Mutating a minibinder against a streptococcal bacteriocin immunity protein

A leucine near the end of a helix, just ahead of a short proline-bearing loop, marks the site studied here on a bacteriocin immunity protein from Streptococcus. The binder is an 86-residue helical miniprotein. All structures are computed, and every effect on binding is a judgement drawn from the predicted interface, not a measurement.

Target sequence: MKYDEKVVDKIINFILNPEITPEERKIFIQYKEVFTQRPDRELQNIMGLAEELRQLAVSNIHIGISLSPEVGKFYKEISTVGEFERNLGRGLISFGIGGS

Starting binder sequence: MAEELLERARRLKERLVEAVERGEDIDEIKEEYLELLSEVRRKVRGGERTEVKRIFREILVMLLEKGDFPDEEKKEISKEFAEFQE

Folding the sequences together gives this model.
Amino acid sequence: MKYDEKVVDKIINFILNPEITPEERKIFIQYKEVFTQRPDRELQNIMGLAEELRQLAVSNIHIGISLSPEVGKFYKEISTVGEFERNLGRGLISFGIGGS
Amino acid sequence: MAEELLERARRLKERLVEAVERGEDIDEIKEEYLELLSEVRRKVRGGERTEVKRIFREILVMLLEKGDFPDEEKKEISKEFAEFQE
Repeated sequence: MKYDEKVVDKIINFILNPEITPEERKIFIQYKEVFTQRPDRELQNIMGLAEELRQLAVSNIHIGISLSPEVGKFYKEISTVGEFERNLGRGLISFGIGGS
Repeated sequence: MAEELLERARRLKERLVEAVERGEDIDEIKEEYLELLSEVRRKVRGGERTEVKRIFREILVMLLEKGDFPDEEKKEISKEFAEFQE
């Protein structure tokens, strides 16, 4: 059972990614702390992170930009976690088809 | 040699933790981080970097979280670490 450990690891990878925007990095830094403080609330934390990224995407439309490509892909994956959680245990985050 | 570099990384992390707790300037620690990362990249083979990679990752996260560096500099530090991992 290492689902929450993998999500935090992905969040840290985004924090360390030089290609994301400062606004994106701030959200990931915030949620690294959220996941660390309440590891027992993984689904709620994932949904909260998805909502913050959604709001940023909406704000970015107003200034004519979009989420970084990798962040956008991640957002799509975590936006459907609740539906996959009901049907299967691992969710999209541990789905291994995409390659490196 | 790898053990010596690993110990330097651990001490650097300890110094960073203390500086953050005291609200001290961490610019010197950032520069030591970059020097040490470059030294490990030259002296330690990729397969032998597992433990030091973990420490460097932890240090960088703290630098990006707590450092008052311009976004351009944060991006450059992140690029140096990304190249180190490859």

The leucine is target Leu16. Binder helix 3 lays Arg57, Leu60, Val61 and Leu64 against it, with Glu65 reaching target Lys32, while helix 4 runs past target Pro18 and Pro22. Mutations are always in the binder. Each variant is made from, and compared with, the best design so far, called the reference.

The predicted effect of Val61→Tyr + Lys79→Met is much weaker binding. Val61 in helix 3 rests against target Leu16 and Lys32, and Lys79 in helix 4 against Pro18, but the variant cannot be placed reliably. Tyrosine may be too bulky here, although the mutations are not separated.

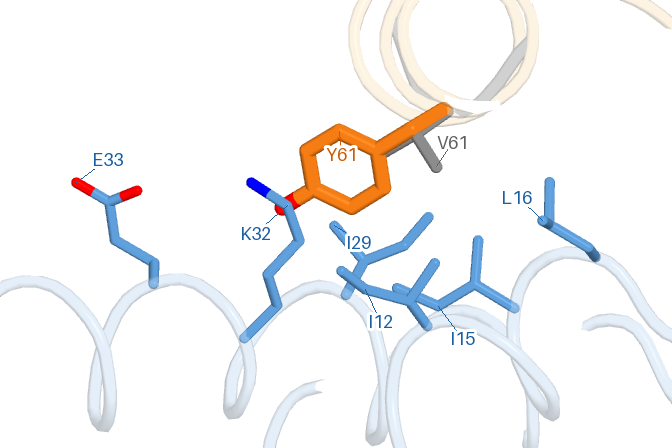
Val61→Tyr laid onto the reference pose near target Leu16 and Lys32, with the old side chain gray, the new one orange and target residues blue. In every panel, a dashed line is a polar contact in that particular model; the text counts only contacts that most of the models share.

Carrying Arg57→Asn + Lys75→Glu, the modelled complex appears far less stable, with no dependable arrangement. Arg57 forms a salt bridge with target Asp9, hydrogen-bonds to Asn13 and lies along Ile12 and Leu16. Asparagine lacks its reach and charge, though the charge reversal at binder position 75, beside target Pro18, may also contribute.

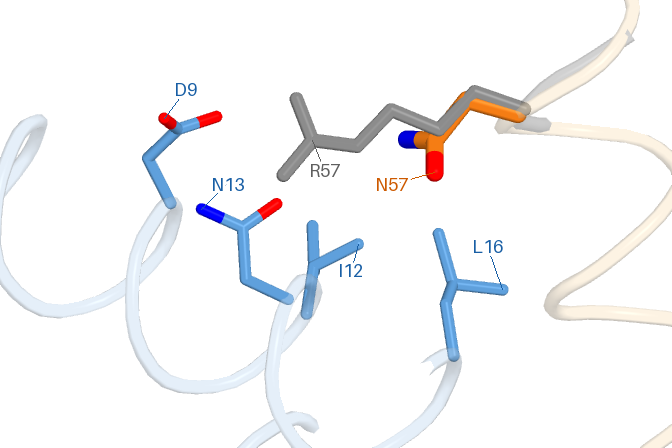
Arg57→Asn laid onto the reference pose near target Asp9, Ile12, Asn13 and Leu16.

The predicted grip of the Ser78→Val variant tightens. In helix 4, serine meets only target Pro18, whereas valine also reaches Leu16 and Asn17, probably burying more nonpolar surface. Binder Ala82 settles against Pro18 as Lys75 and Lys79 ease away, and Leu64 draws back from Leu16. This variant becomes the reference.

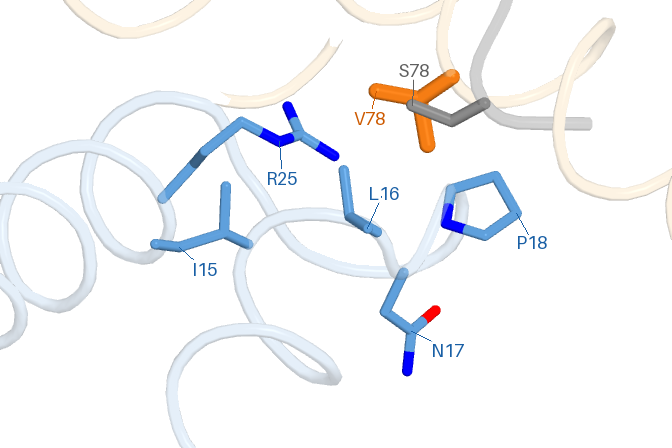
Ser78→Val beside target Leu16, Asn17 and Pro18.

With Leu64→Ala + Val78→Leu, predicted affinity falls sharply. Leu64 grazes target Ile15, Leu16, Arg25 and Ile29, and alanine keeps only faint contact with the isoleucines. Leu78 retains Leu16 and Pro18 but loses Asn17. A gap at one position or crowding at the other could be responsible.

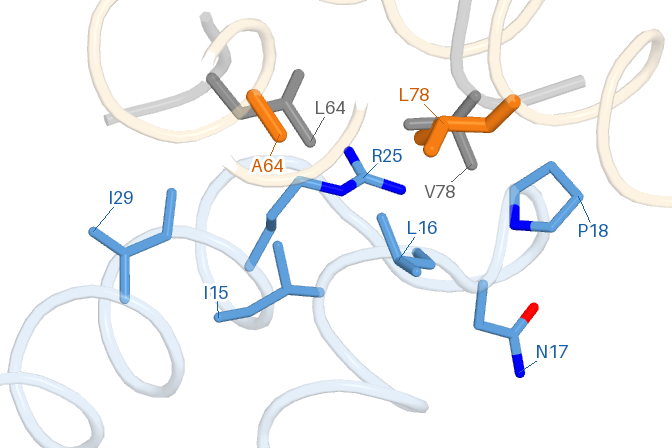
Val78→Leu and Leu64→Ala near target Ile15, Leu16, Pro18 and Ile29.

Val78→Phe alone is predicted to weaken binding greatly. Valine's fit against target Leu16, Asn17 and Pro18 gives way to an uncertain placement of the binder, suggesting too little room for an aromatic ring.

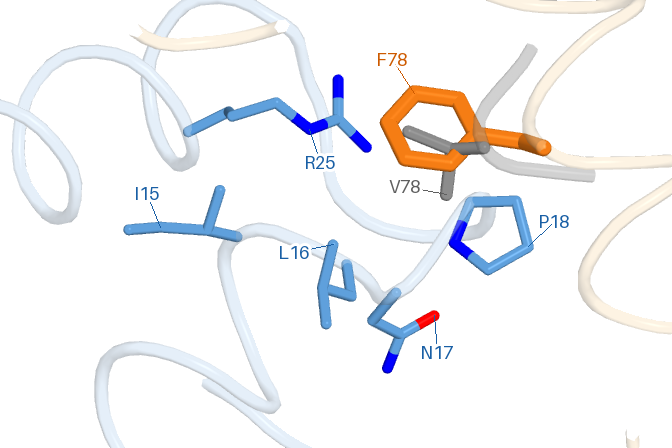
Val78→Phe near target Leu16, Asn17 and Pro18.

With Val61→Ile + Glu65→Asp, the computed complex appears less stable. Ile61 keeps target Lys32 but loses Leu16. The shorter Asp65 gives up the salt bridge to Lys32 and sits near target Glu33, plausibly trading attraction for repulsion. Binder Arg57 also loses its hydrogen bond to Asn13.

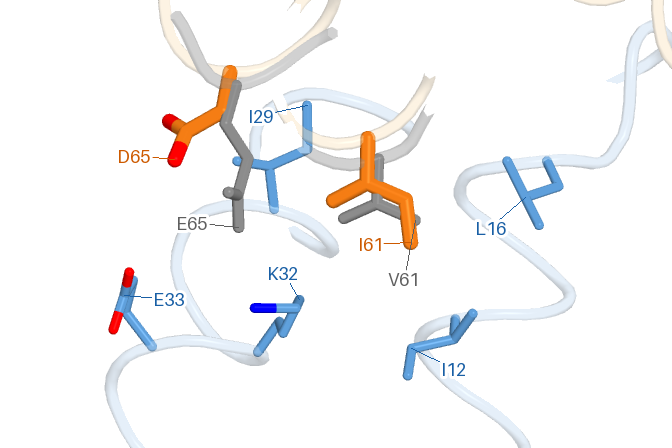
Val61→Ile and Glu65→Asp near target Leu16, Lys32 and Glu33.

The modelled grip of the Val61→Leu variant neither tightens nor loosens. Leucine keeps target Leu16 and exchanges Lys32 for Ile12 and Ile15, apparently an even trade. The reference retains valine.

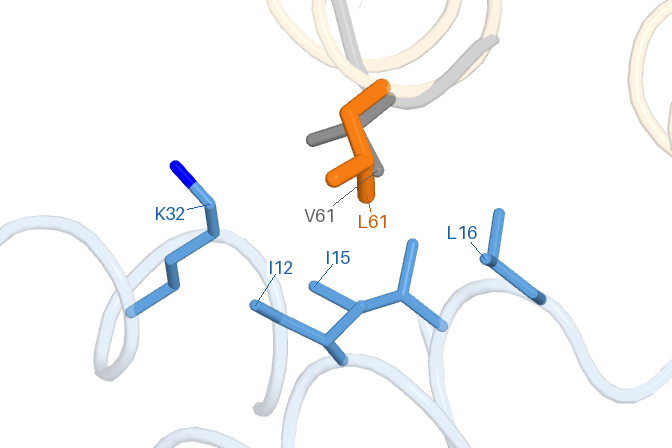
Val61→Leu among target Ile12, Ile15, Leu16 and Lys32.

For Leu64→Val, predicted affinity decreases. Valine sits against target Ile15 alone, giving up leucine's light, broad coverage, and binder Ala82 leaves Pro18. Salt bridges appear from binder Arg57 and Asp71 to target Asp9 and Arg25, respectively, but seemingly do not compensate.

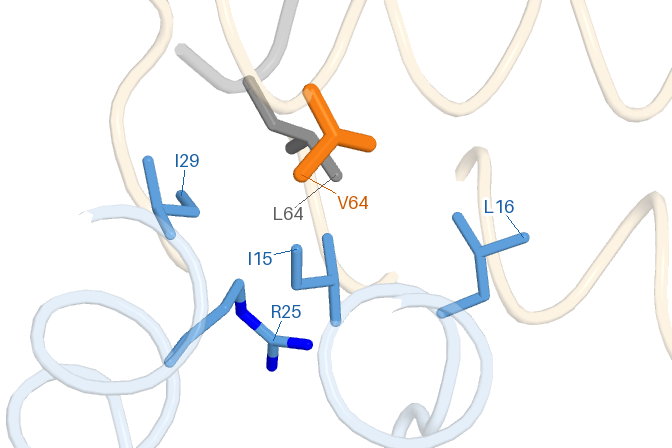
Leu64→Val near target Ile15, Leu16, Arg25 and Ile29.

The expected effect of Thr50→Lys is that binding stays about the same. Neither side chain at this helix 3 position makes lasting contact with the target, and the mutation is not kept.

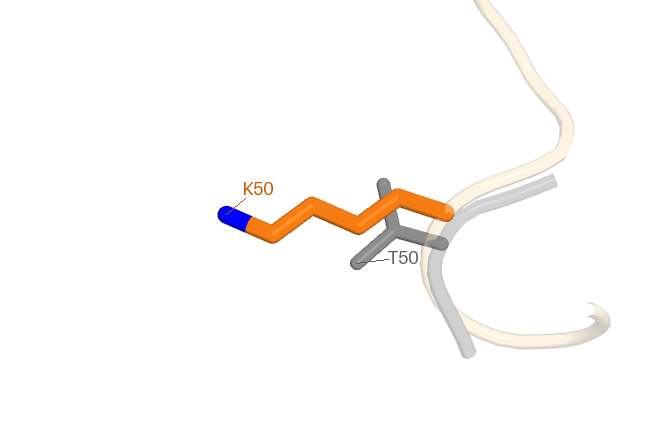
Thr50→Lys, with no target residue close enough to be drawn.

Carrying Arg57→Glu + Lys75→Arg, the predicted complex appears far less stable and has no trustworthy geometry. Lys75 only brushes target Pro18 and its replacement keeps the charge. Suspicion therefore falls on Glu57, which removes arginine's hydrogen-bond donors from target Asn13 and brings a negative charge toward Asp9.

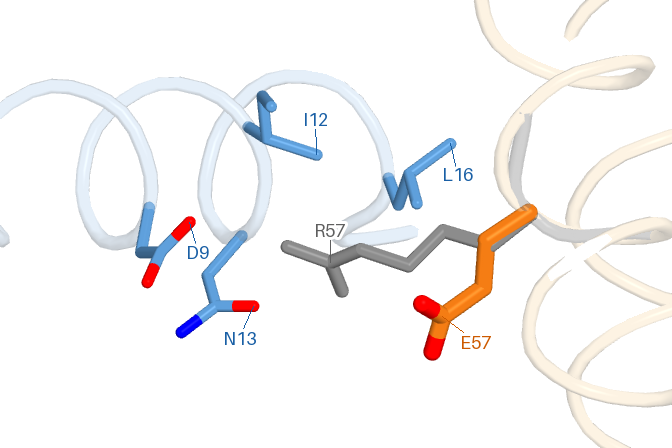
Arg57→Glu laid onto the reference pose near target Asp9, Asn13 and Leu16.

The computed grip of the Val17→Glu + Ser38→Ala + Val61→Ala variant loosens. The first two mutations, in binder helices 1 and 2, make no steady target contact. Ala61 scarcely reaches target Leu16 and Lys32, so lost packing is the simplest explanation, even though binder Phe81 now meets Leu16.

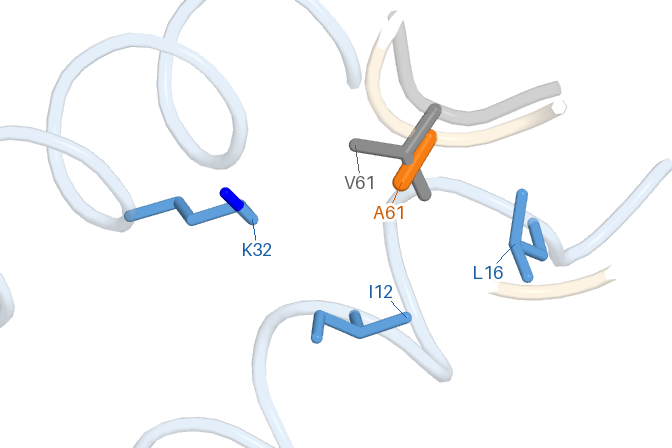
Val61→Ala near target Ile12, Leu16 and Lys32.

With Asp71→Gln, predicted affinity is lower. In the reference, this helix 4 aspartate touches target Pro22 and pairs with Lys26. Neutral glutamine keeps the proline contact but loses the salt bridge, which suggests that the charge matters.

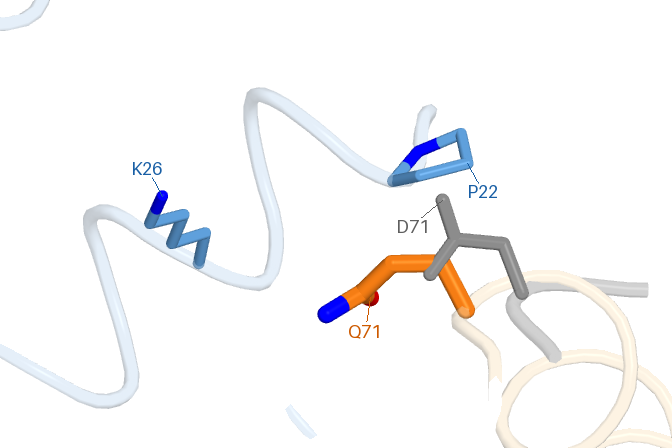
Asp71→Gln beside target Pro22 and Lys26.

Val61→Gln + Leu64→Val + Glu65→Met is expected to weaken binding. Gln61 leaves target Leu16 and Lys32 for Ile12, and Val64 again meets only Ile15. Met65 spreads across Ile15, Ile29, Lys32 and Glu33 but cannot form glutamate's salt bridge. New ion pairs elsewhere, including binder Lys66 with target Glu33, do not appear to offset these losses.

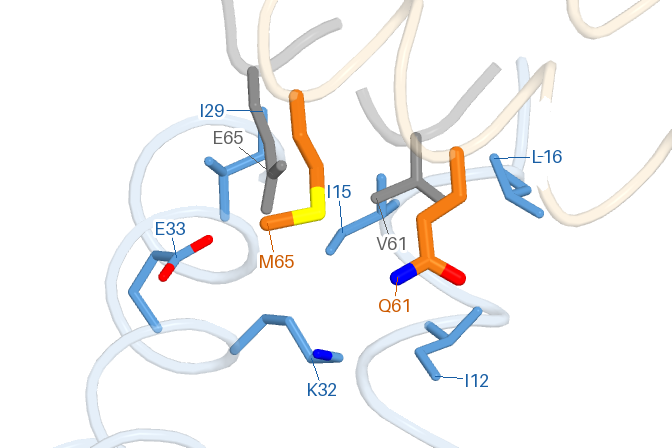
Glu65→Met and Val61→Gln near target Ile12, Ile15, Ile29, Lys32 and Glu33.

Carrying Leu60→Val + Glu72→Ala + Val78→Thr, the modelled complex appears more stable. Val60 still touches target Leu16, and position 72 stays clear of the target. Thr78, branched like valine, keeps Leu16 and Pro18 but not Asn17. Binder Phe81 gains contact with Leu16, perhaps because a smaller residue at 60 lets it approach. No single mutation can be credited, and all three enter the reference.

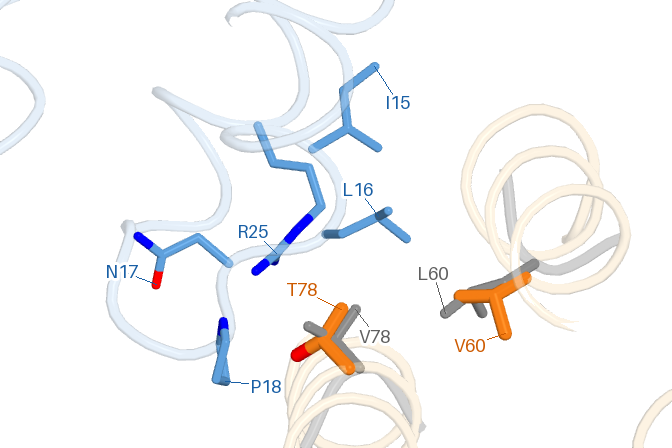
Val78→Thr and Leu60→Val near target Leu16, Asn17 and Pro18.

The predicted grip of the Arg57→Leu + Leu64→Val + Asp71→Trp variant loosens greatly, leaving no credible binding mode. Leucine cannot hydrogen-bond to target Asn13, valine shortens the side chain facing Ile15, and tryptophan replaces a small acid beside Pro22. Each position has featured in an earlier loss, so the cause may be shared.

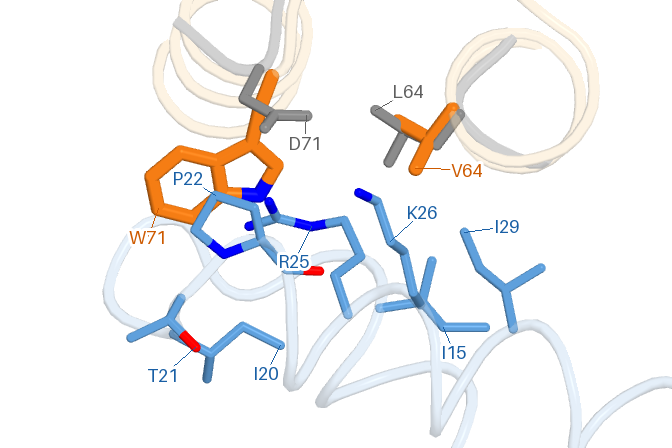
Asp71→Trp and Leu64→Val laid onto the reference pose near target Ile15, Pro22, Arg25 and Lys26.

For Lys74→Val + Phe81→Leu, both in helix 4, predicted affinity increases. Lys74 has no steady target contact, whereas valine lies against target Arg25 and removes a positive charge from its vicinity. Leu81 preserves the contact with Leu16, and binder Lys75 gains a hydrogen bond to the Pro18 backbone. The helix may be seating more closely, through either mutation or both. This variant becomes the reference.

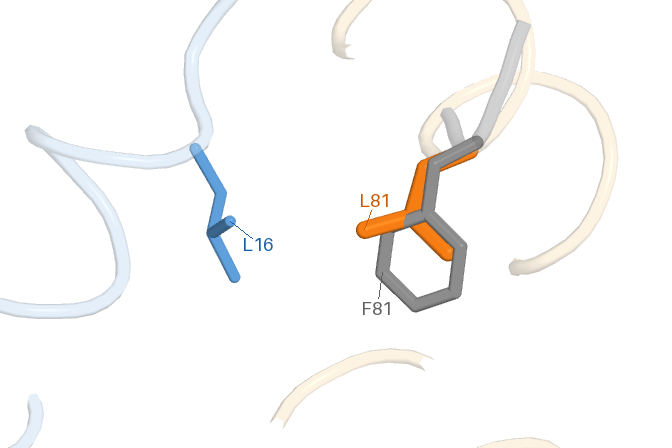
Phe81→Leu beside target Leu16.

The predicted effect of Val60→Phe + Val61→Lys + Asp71→Ile is much weaker binding. No reliable complex emerges. Phenylalanine may crowd target Leu16, lysine would bring like charge toward Lys32, and isoleucine removes the acid beside Pro22, but their shares cannot be resolved.

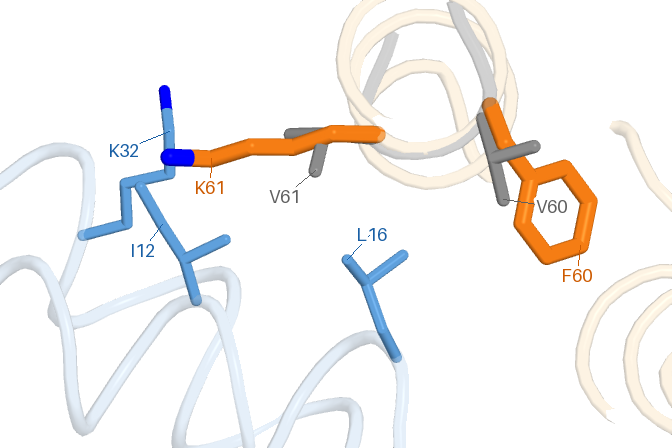
Val61→Lys and Val60→Phe laid onto the reference pose near target Ile12, Leu16 and Lys32.

With Val61→Ile + Leu64→Tyr + Lys79→Gln, the computed complex appears far less stable. Ile61 and Gln79 keep their predecessors' contacts, but Tyr64 abandons target Ile15 for Arg25 and Ile29. Binder Val74 loses Arg25 and Lys75 loses its backbone hydrogen bond, hinting that the ring displaces helix 4, despite a new salt bridge from binder Asp71 to Arg25.

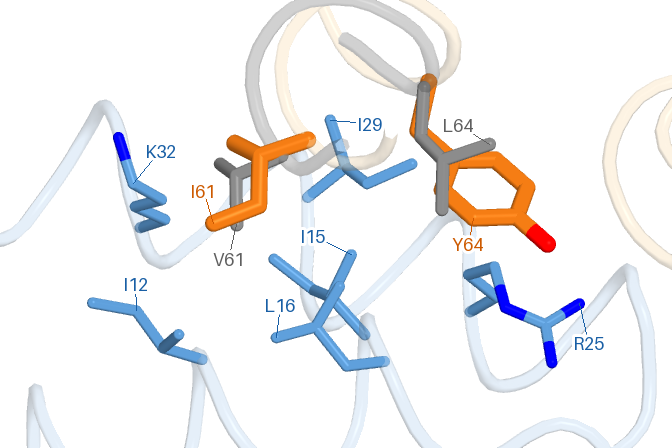
Val61→Ile and Leu64→Tyr near target Ile15, Leu16, Arg25, Ile29 and Lys32.

The modelled grip of the Leu64→Ala + Glu65→Val + Asp71→Tyr variant loosens drastically, and the binder's position becomes uncertain. Together, the mutations shrink the side chain facing target Ile15, remove the charge paired with Lys32 and put a ring beside Pro22. Any of these could contribute.

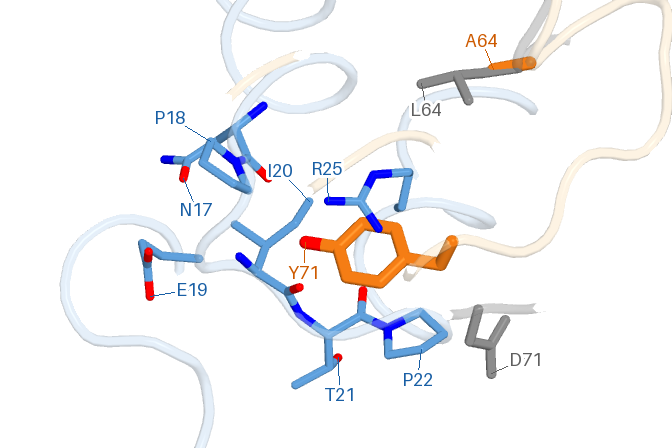
Asp71→Tyr and Leu64→Ala laid onto the reference pose near target Pro18, Pro22 and Arg25.

The best design overall is thus the Lys74→Val + Phe81→Leu variant, which also carries Leu60→Val + Glu72→Ala + Ser78→Thr relative to the start. Its interface is modelled with confidence, and it is predicted to bind far better than the starting design.

Final binder sequence: MAEELLERARRLKERLVEAVERGEDIDEIKEEYLELLSEVRRKVRGGERTEVKRIFREIVVMLLEKGDFPDAEVKEITKELAEFQE

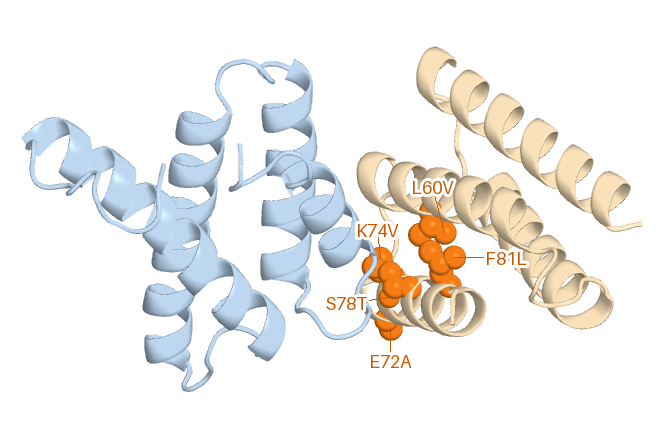
The final complex, with the target pale blue, the binder pale orange and side chains that differ from the start as orange spheres.

The predictions favor surrounding target Leu16 with modest aliphatic side chains: valine at binder position 60, valine or leucine at 61 and leucine at 81, with Leu64 covering the adjacent Ile15. Position 78, facing target Leu16 and Pro18, suits a small branched residue, valine or threonine, and Val74 supplies a nonpolar surface for target Arg25. The choices at 60, 74 and 81, like threonine at 78, are supported only in combination.

Around this patch, the predictions favor keeping binder Arg57 for target Asn13, Glu65 for Lys32 and Asp71 near Pro22 and its basic neighbors, while Lys75 engages the Pro18 backbone and Glu19 in the final model. They disfavor phenylalanine at 78, shortening Leu64 and neutralizing Asp71. On the weaker evidence of combined mutations, replacing Arg57 or Glu65 and placing aromatic rings at 60, 61, 64 or 71 are also best avoided.